# Changing an antibody Fv against a Leptospiraceae DUF4878 domain-containing protein

Target sequence: MNRYLVIALFTLTLLPSCGASPVDTGKALAKAACESNADDYLKHFDLDRFAERYLEKGYGATFQNLSDTKRNDAIHKFASELEAAIRKSAVPEDGTPADCDAKIELVREGDKEARITYETPLAKPMTMILEKIDGQWKIVGYEKSR

Starting heavy chain (HC) and light chain (LC), each numbered sequentially: VH: EVQLQESGPSLVKPSQTLSLTCSVTGDSVDDNDWSWIRKFPGNKLEYMGYIFISGSTQYHPSLKSRISITRDTSKNQYYLQLNSVTTEDTATYYCARLFDEYWGQGTSVTVSS VL: DIVLTQSPATLSVTPGDSVSLSCRASQSVAIFLHWYQQKSHESPRLLIKYAAVLDSGIPSRFSGSGSGTDFTLSINSVETEDFGMYFCQQRSFTTATFGGGTKLEIK

Computed backbone of the complex, before any changes:
């Protein structure tokens, strides 16, 4: 047995990637907000999946029974407006410093879906819904913290 | 159940600041997204702006220079301030929870000398 | 800058008539078109959300259809309590606009 091959396989499995855990995504999000970096902030979201989840919850079977074209049109329209709103959240209009003291805690983690709390001194805690997409934890929704 | 109630002056002079309060019961003001809407004489409705659960705001572009929406969690209220009013700001003002199954009763505001 | 054009401006009917109210958007709003009713001295009441979904407690004589730019609110067999203003509203998430309204009045 080649001992260098065993060492290489072991070291490869010990190197975490960006977004390796739901909490890592929350911490990266807080760092982007602290730096007022809207582009880095937005990269932690899957906006189309966020929009799809919102529309499924609000519209139910009527949304699911739309043609693929109409469903995608609704998803993209919603995602475009969501992006604009999230971008404004990452960069306050009046130049007030973004929150650098976010507290992020894991609520639960499954194989493909997770929830974290995201708390700053300036706002009530919220629960973020994450899904594992292409090997990375992405934010796909919000809910009230309870 | 969720209930919203507007309060504030019914008469404001031109160039003054209009200040309105929305009192919320049955929900927490920092647990949802909230809006201000106004209805002009002649039955035209206009969204003025929102305050989101995060605390961030979005305003109608025509109002952005003179509008402010804020909230006070301890009183469970959110507020509208509209600076430099003119007679064209005469309207009935409504507060509403975003996605809008709950509205206040409205408060009539006249801007007149 | 989405403009909603409602037609007709006024619709005079007798109770029992069936009617349709039109709303046209200046650009696609997908399914994000909602209908409100407002009676004299009352707050607006949501009737139809997402073009076609009745809000809770709304009578089945109301229906909505359309997507993209052309939308219709239909009332089968108008009742005396249905007279008032009807507004369409576009909203997917943040900024919203209203149409100019259609007045439904007794003939």
């Amino acid at each position: 047995m080649n001992r260098y091959l065993v060492i290489a396989l072991f070291t490869l499995t010990l190197l975490p990637s960006c977004g390796a855990s739901p909490v890592d995504t929350g911490k990266a999000l807080a760092k982007a907000a602290c730096e007022s970096n809207a582009d880095d902030y937005l990269k932690h979201f899957d906006l189309d999946r966020f929009a799809e989840r919102y529309l499924e919850k609000g519209y139910g079977a009527t949304f699911q029974n739309l043609s693929d074209t109409k469903r995608n049109d609704a998803i993209h329209k919603f995602a475009s407006e969501l992006e604009a709103a999230i971008r404004k959240s990452a960069v306050p209009e009046d130049g007030t410093p973004a929150d650098c003291d976010a507290k992020i805690e894991l609520v639960r983690e499954g194989d493909k879906e997770a929830r974290i709390t995201y708390e700053t001194p300036l706002a009530k805690p919220m629960t973020m819904i994450l899904e594992k997409i292409d090997g990375q934890w992405k934010i796909v929704g919000y809910e009230k913290s309870r | 159940e969720v209930q919203l109630q507007e309060s504030g002056p019914s008469l404001v002079k031109p160039s003054q600041t209009l200040s309105l309060t929305c009192s919320v019961t049955g929900d927490s003001v920092d647990d949802n997204d909230w809006s201000w809407i106004r209805k002009f004489p002649g039955n035209k409705l206009e969204y003025m702006g929102y305050i989101f659960i995060s605390g961030s705001t979005q305003y109608h572009p025509s109002l952005k220079s003179r509008i402010s929406i804020t909230r006070d969690t301890s009183k469970n209220q959110y507020y509208l301030q509209l600076n430099s009013v003119t007679t064209e700001d005469t309207a009935t003002y409504y507060c509403a929870r975003l996605f809008d199954e709950y509205w206040g009763q409205g408060t009539s505001v006249t801007v007149s000398s | 800058d989405i403009v909603l054009t409602q037609s007709p401006a006024t619709l005079s009917v007798t109770p029992g008539d069936s009617v349709s109210l039109s709303c046209r958007a200046s650009q696609s709003v997908a399914i994000f078109l909602h209908w409100y009713q407002q009676k004299s001295h009352e707050s607006p009441r949501l009737l139809i959300k997402y073009a076609a979904v009745l809000d809770s407690g709304i009578p089945s004589r109301f229906s909505g259809s359309g997507s993209g730019t052309d939308f219709t609110l239909s009332i089968n067999s108008v009742e005396t309590e249905d007279f008032g203003m009807y507004f369409c509203q576009q909203r997917s998430f943040t900024t919203a606009t209203f149409g100019g309204g259609t007045k439904l009045e007794i003939k």

Every structure and outcome here is a model's prediction, and none comes from an experiment.

## Design 1: HC D31S

With HC D31S, predicted binding improves greatly. The starting design has no reliable pose, whereas this one settles with Ser31, in CDR-H1, grazing the target's Lys124, Lys144, Ser145 and Arg146. Such light contacts do not explain the gain, especially as aspartate would seem to suit this positive patch. This design becomes the template, the best so far and the basis for further changes.

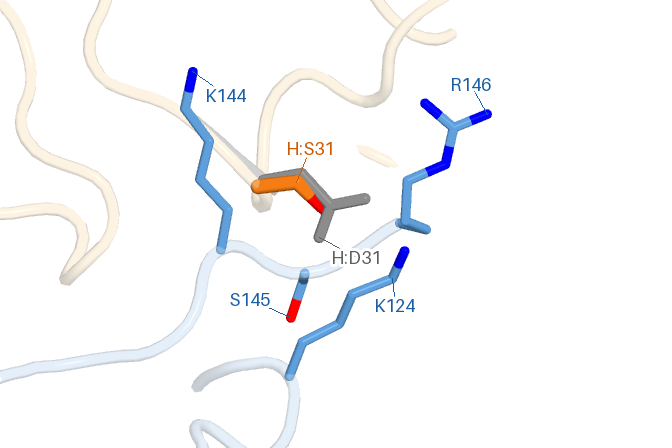
HC D31S beside target Lys124, Lys144, Ser145 and Arg146, with the old side chain gray, the new one orange and target residues blue. Only one of the repeated predictions is pictured each time, with dashes for its possible hydrogen bonds; only those that persist from model to model count as bonds in the text.

## Design 2: HC S28E + LC A30S + LC V53N

My read on HC S28E + LC A30S + LC V53N is a probable loss in predicted affinity. HC position 28, previously without a steady contact, gains a salt bridge to target Lys124. LC position 30 trades packing on target Asp73 for packing on Lys77 and a hydrogen bond to the Ala74 backbone.

In CDR-L2, Asn53 lies against target Tyr59 as valine did, but LC Lys49 loses its hydrogen bond to the target's Gly58 backbone. That loss, or a polar amide against an aromatic ring, may outweigh the new bonds. The template stays.

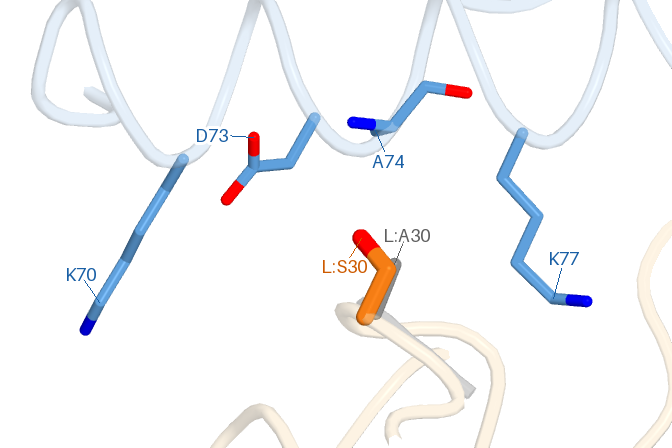
LC A30S with target Lys70, Asp73, Ala74 and Lys77.

## Design 3: HC D30Y + HC Q58Y + HC R97Q

Against the target, HC D30Y + HC Q58Y + HC R97Q is predicted to perform far worse than the template. No dependable pose emerges. In the template, Asp30 forms a salt bridge with target Lys124, Gln58 brushes Lys88, and Arg97 sits near the like-charged Lys144. Any relief from removing that repulsion may be outweighed by losing the salt bridge and adding two bulky rings.

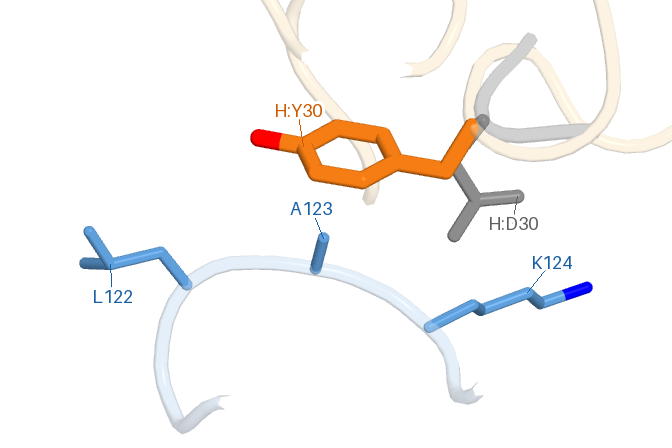
HC D30Y laid onto the template's pose, near target Leu122, Ala123 and Lys124.

## Design 4: HC S28E + HC Q58I + LC A30S

With HC S28E + HC Q58I + LC A30S, modelled binding improves. HC Glu28 adds packing and a salt bridge with target Lys124, and LC Ser30 hydrogen-bonds to Asp73, where alanine could only pack. HC Ile58 gives up glutamine's faint contact with target Lys88, while nearby HC Ile53 gains packing on Met126.

Two of these changes also appear in design 2, so the difference lies in keeping LC Val53, adding HC Ile58, or both. All three enter the template.

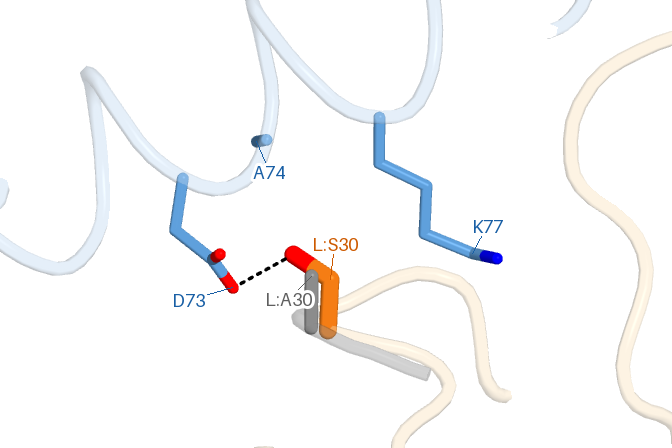
LC A30S with target Asp73, Ala74 and Lys77.

## Design 5: LC I31V + LC V53N + LC F93L

I read LC I31V + LC V53N + LC F93L as a large loss in predicted affinity. Ile31 packs on target Tyr59 and Ala74, and Val53 on Tyr59, but their replacements only skim this surface. In CDR-L3, Leu93 keeps phenylalanine's contacts with target Phe78, Glu81 and Leu82, though not Ala85.

The pose shifts: HC Glu28 and Asp30 lose contacts with target Lys124, and Asp30 pairs with Lys144. Thinner packing around Tyr59 is a plausible cause.

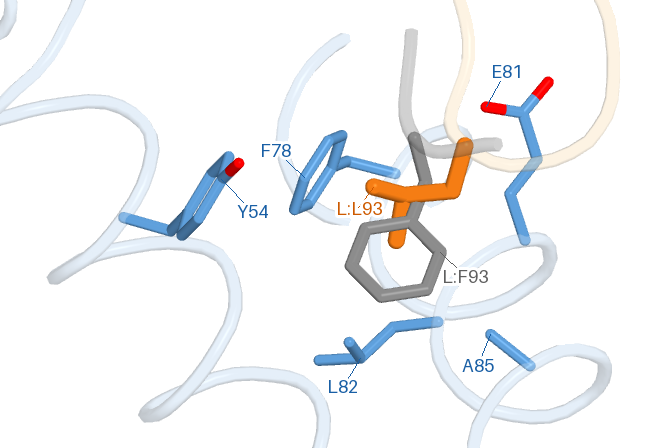
LC F93L with target Tyr54, Phe78, Glu81, Leu82 and Ala85.

## Design 6: LC I31V

On its own, LC I31V is predicted to perform far worse than the template. Valine still packs on target Tyr59 but no longer on Ala74, and LC Lys49 loses its bond to the Gly58 backbone. Isoleucine's one extra carbon apparently lets it span two target helices. This change could be enough to account for design 5.

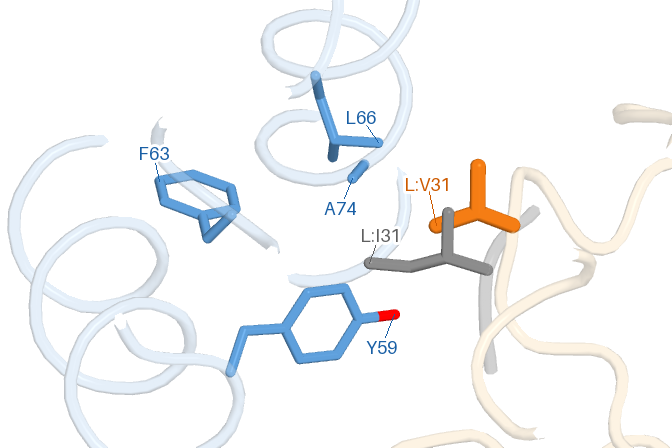
LC I31V with target Tyr59, Phe63, Leu66 and Ala74.

## Design 7: LC S30L

With LC S30L, predicted binding weakens sharply. Leucine cannot make serine's side-chain hydrogen bond to target Asp73, and the model finds no convincing pose. Since alanine supports a pose without that bond, leucine's bulk is the likelier problem at this CDR-L1 position.

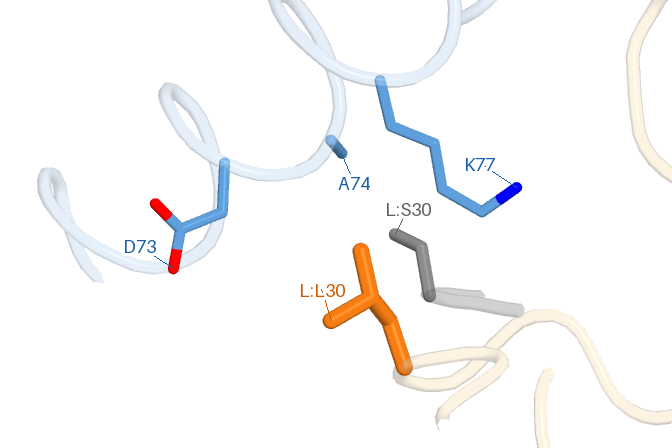
LC S30L with target Asp73, Ala74 and Lys77.

## Design 8: HC S31T + HC I53Y + LC S92K

My reading of HC S31T + HC I53Y + LC S92K is a steep drop in computed affinity. The binder has no settled pose. In the template, HC Ser31 grazes target Lys124 and Lys144, HC Ile53 packs on Met126, and LC Ser92 hydrogen-bonds to Glu81. Lysine might seem a good partner for Glu81, but all three replacements are larger, and any could crowd the interface.

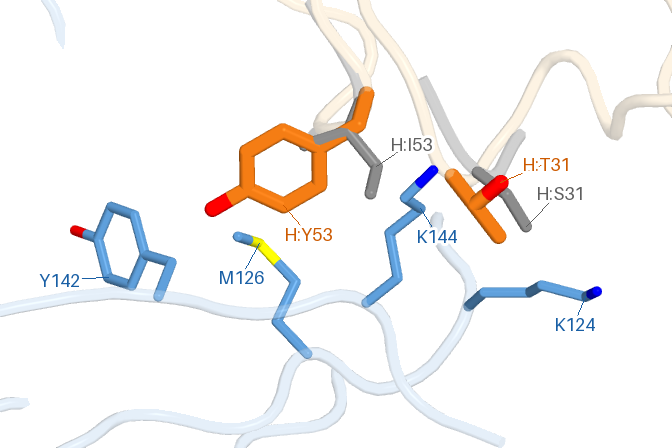
HC I53Y and HC S31T laid onto the template's pose, near target Lys124, Met126, Tyr142 and Lys144.

## Design 9: HC E28Y + LC S30R + LC F93L

In the model, HC E28Y + LC S30R + LC F93L performs far worse than the template. Again the pose is uncertain. HC Tyr28 lacks the charge that paired with target Lys124, and LC Arg30 puts a long side chain where serine bonded to Asp73. LC Leu93 replaces the ring packed against target Phe78 and Leu82. Crowding at LC position 30 would agree with design 7, though it is not isolated here.

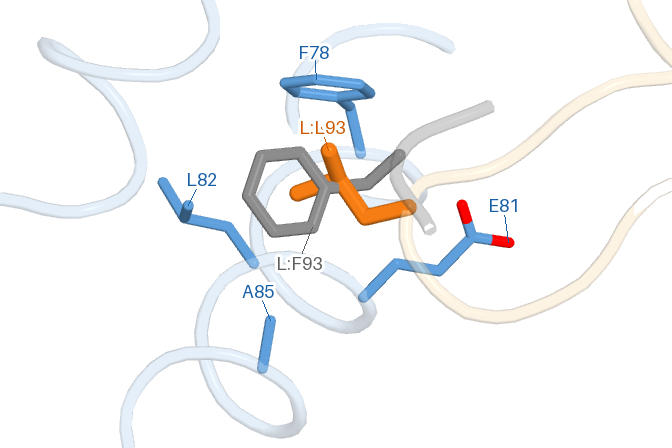
LC F93L with target Phe78, Glu81, Leu82 and Ala85.

## Design 10: HC E101Y + LC I31V + LC V53N

With HC E101Y + LC I31V + LC V53N, expected binding weakens greatly. HC position 101 has no steady target contact before or after. LC positions 31 and 53 both leave target Tyr59, packing on Lys70 and Thr62 respectively. As the pose shifts, HC Glu28 swaps its salt bridge from target Lys124 to Lys144. New polar contacts apparently cannot replace the hydrophobic fit around Tyr59.

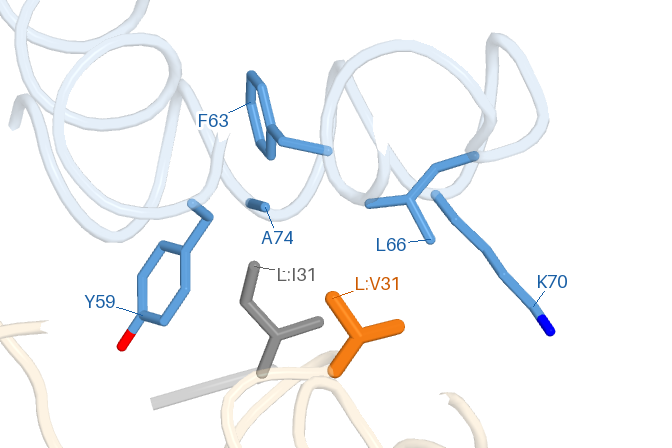
LC I31V with target Tyr59, Phe63, Leu66, Lys70 and Ala74.

## Design 11: HC I53F + HC S54R + LC S92R

I take HC I53F + HC S54R + LC S92R to bring a large loss in predicted affinity. No trustworthy pose remains. The changes enlarge CDR-H2, where Ile53 packs on target Met126 and Ser54 brushes Ala123, and remove the LC Ser92 hydroxyl that bonds to Glu81. Like design 8, this combines a ring at HC position 53 with a long cation at LC position 92, so their effects cannot be separated.

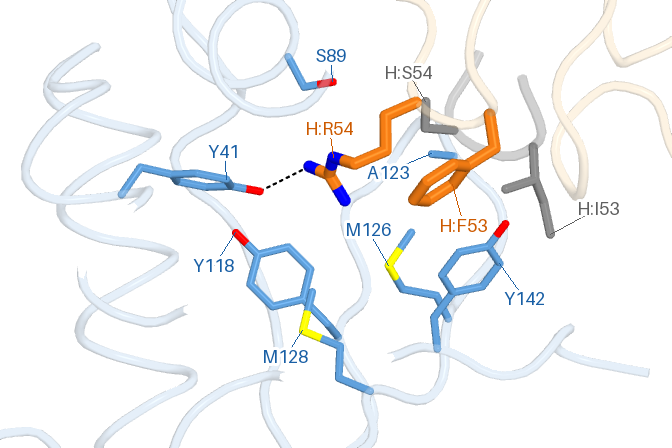
HC S54R and HC I53F with target residues including Ser89, Ala123, Met126 and Tyr142.

## Design 12: HC D30Q + HC N32Q + LC S28D

Against the target, HC D30Q + HC N32Q + LC S28D is modelled to fare far worse than the template. The binder cannot be placed with confidence. In the template, HC Asp30 packs on target Lys124, HC Asn32 packs on Lys144, and LC Ser28 grazes Lys77. The glutamines lengthen two contacting side chains and remove a negative charge beside the lysines, which may spoil the fit of CDR-H1.

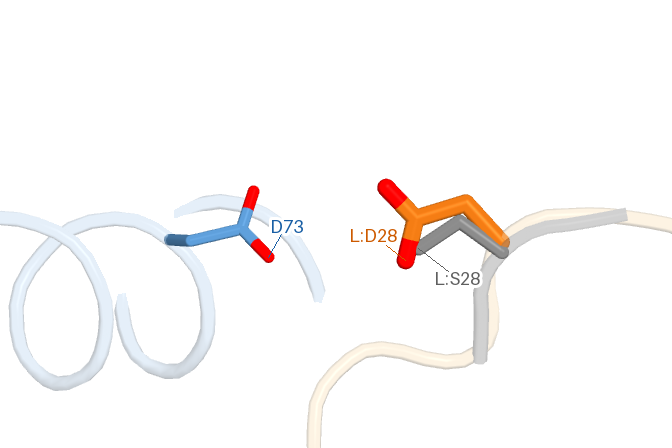
LC S28D laid onto the template's pose, near target Asp73.

## Design 13: LC R91E + LC F93L + LC T95L

With LC R91E + LC F93L + LC T95L, predicted binding improves greatly. Arg91 has no steady contact, whereas Glu91 packs on target Tyr54 and hydrogen-bonds to it, a natural pairing for a carboxylate and a phenol. Leu93 keeps phenylalanine's packing on target Phe78, Glu81, Leu82 and Ala85, and its backbone bond to Glu81. Position 95 makes no steady contact either way.

The pose shifts, and HC Asp27 and Ser31 gain hydrogen bonds to target Ser145. HC Ile53 loses its packing on target Met126, as does HC Phe99 on Tyr54. Glu91 is the likeliest contributor, but no design tests it alone. All three changes join the template.

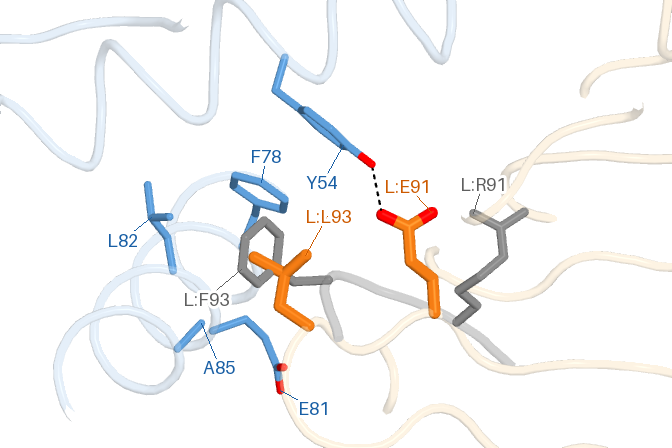
LC F93L and LC R91E with target Tyr54, Phe78, Glu81, Leu82 and Ala85.

## Design 14: HC F99H + LC I31V + LC E91H

My read on HC F99H + LC I31V + LC E91H is a large fall in modelled affinity. In CDR-H3, His99 hydrogen-bonds to target Tyr54, which phenylalanine only brushed. However, LC His91 loses glutamate's hold on that tyrosine, and LC Val31 again misses Ala74. The pose moves, breaking the bonds from HC Asp27 and Ser31 to target Ser145. Because I31V is costly alone, the histidines' share is unclear.

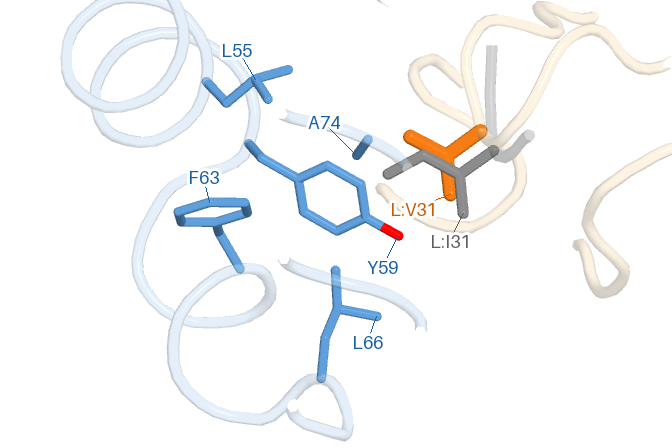
LC I31V with target Leu55, Tyr59, Phe63, Leu66 and Ala74.

## Design 15: LC A51I + LC V53N + LC E91F

LC A51I + LC V53N + LC E91F is predicted to perform far worse than the template. Position 51 has no steady contact with either side chain. Position 53 moves from target Tyr59 to Thr62, and Phe91 packs on Phe78, giving up the bond to Tyr54. HC Glu28 and Asp30 gain salt bridges to target Lys144 in a shifted pose, but HC Asp27 and Ser31 release Ser145. The tyrosine contacts and the Ser145 bonds appear to matter more than the added charge pairs.

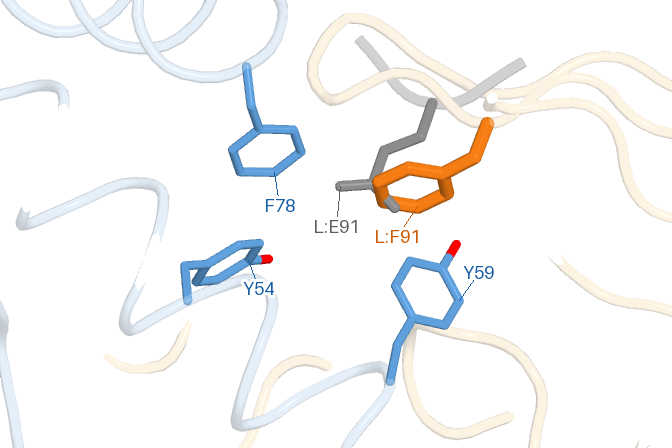
LC E91F with target Tyr54, Tyr59 and Phe78.

## What the predictions favor

Design 13 is the best overall, with a confident modelled interface and far better predicted binding than the start. It carries HC S28E + D31S + Q58I and LC A30S + R91E + F93L + T95L.

Final sequences: VH: EVQLQESGPSLVKPSQTLSLTCSVTGDEVDSNDWSWIRKFPGNKLEYMGYIFISGSTIYHPSLKSRISITRDTSKNQYYLQLNSVTTEDTATYYCARLFDEYWGQGTSVTVSS VL: DIVLTQSPATLSVTPGDSVSLSCRASQSVSIFLHWYQQKSHESPRLLIKYAAVLDSGIPSRFSGSGSGTDFTLSINSVETEDFGMYFCQQESLTLATFGGGTKLEIK

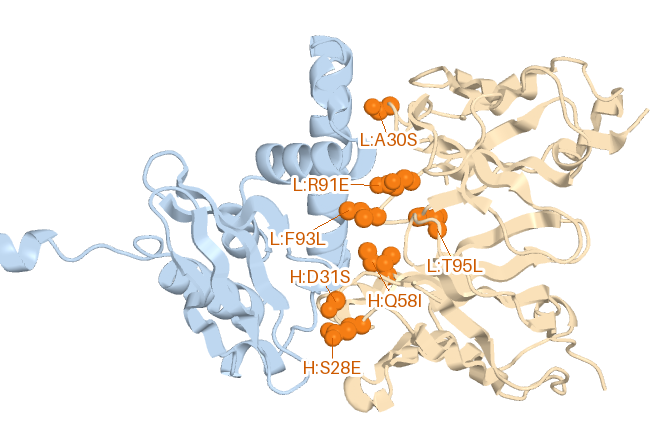
The final complex, with the target pale blue, the binder pale orange and side chains that differ from the start as orange spheres.

On the target's helices, the predictions favor close hydrophobic packing. LC Ile31, Phe32, Tyr50 and Val53 cover the surface around target Leu55, Tyr59, Ala74 and Phe78, and LC position 93 accepts leucine or phenylalanine against Phe78 and Leu82. Polar partners complete the fit: LC Glu91 for target Tyr54, and small serines at LC positions 30 and 92 for Asp73 and Glu81.

At the target's basic C-terminal end, the favored partners are acidic or small and polar. HC Asp33 and Asp100 pair with target Lys144 and Arg146, while HC Asp27, Ser31 and Asn32 hydrogen-bond to Ser145. Serine is strongly preferred to aspartate at HC position 31. Nearby, HC Ile53 packs on target Tyr142 and Lys144, and HC Ile58 on Ala85 and Ser89.

The clearest things to avoid are shortening LC Ile31 to valine and enlarging LC Ser30 to leucine. Asparagine at LC position 53, rings at HC position 53, long cations at LC position 92 and replacements for LC Glu91 also fare poorly, though only in combination with other changes. Extra salt bridges do not appear to compensate for lost packing around target Tyr59.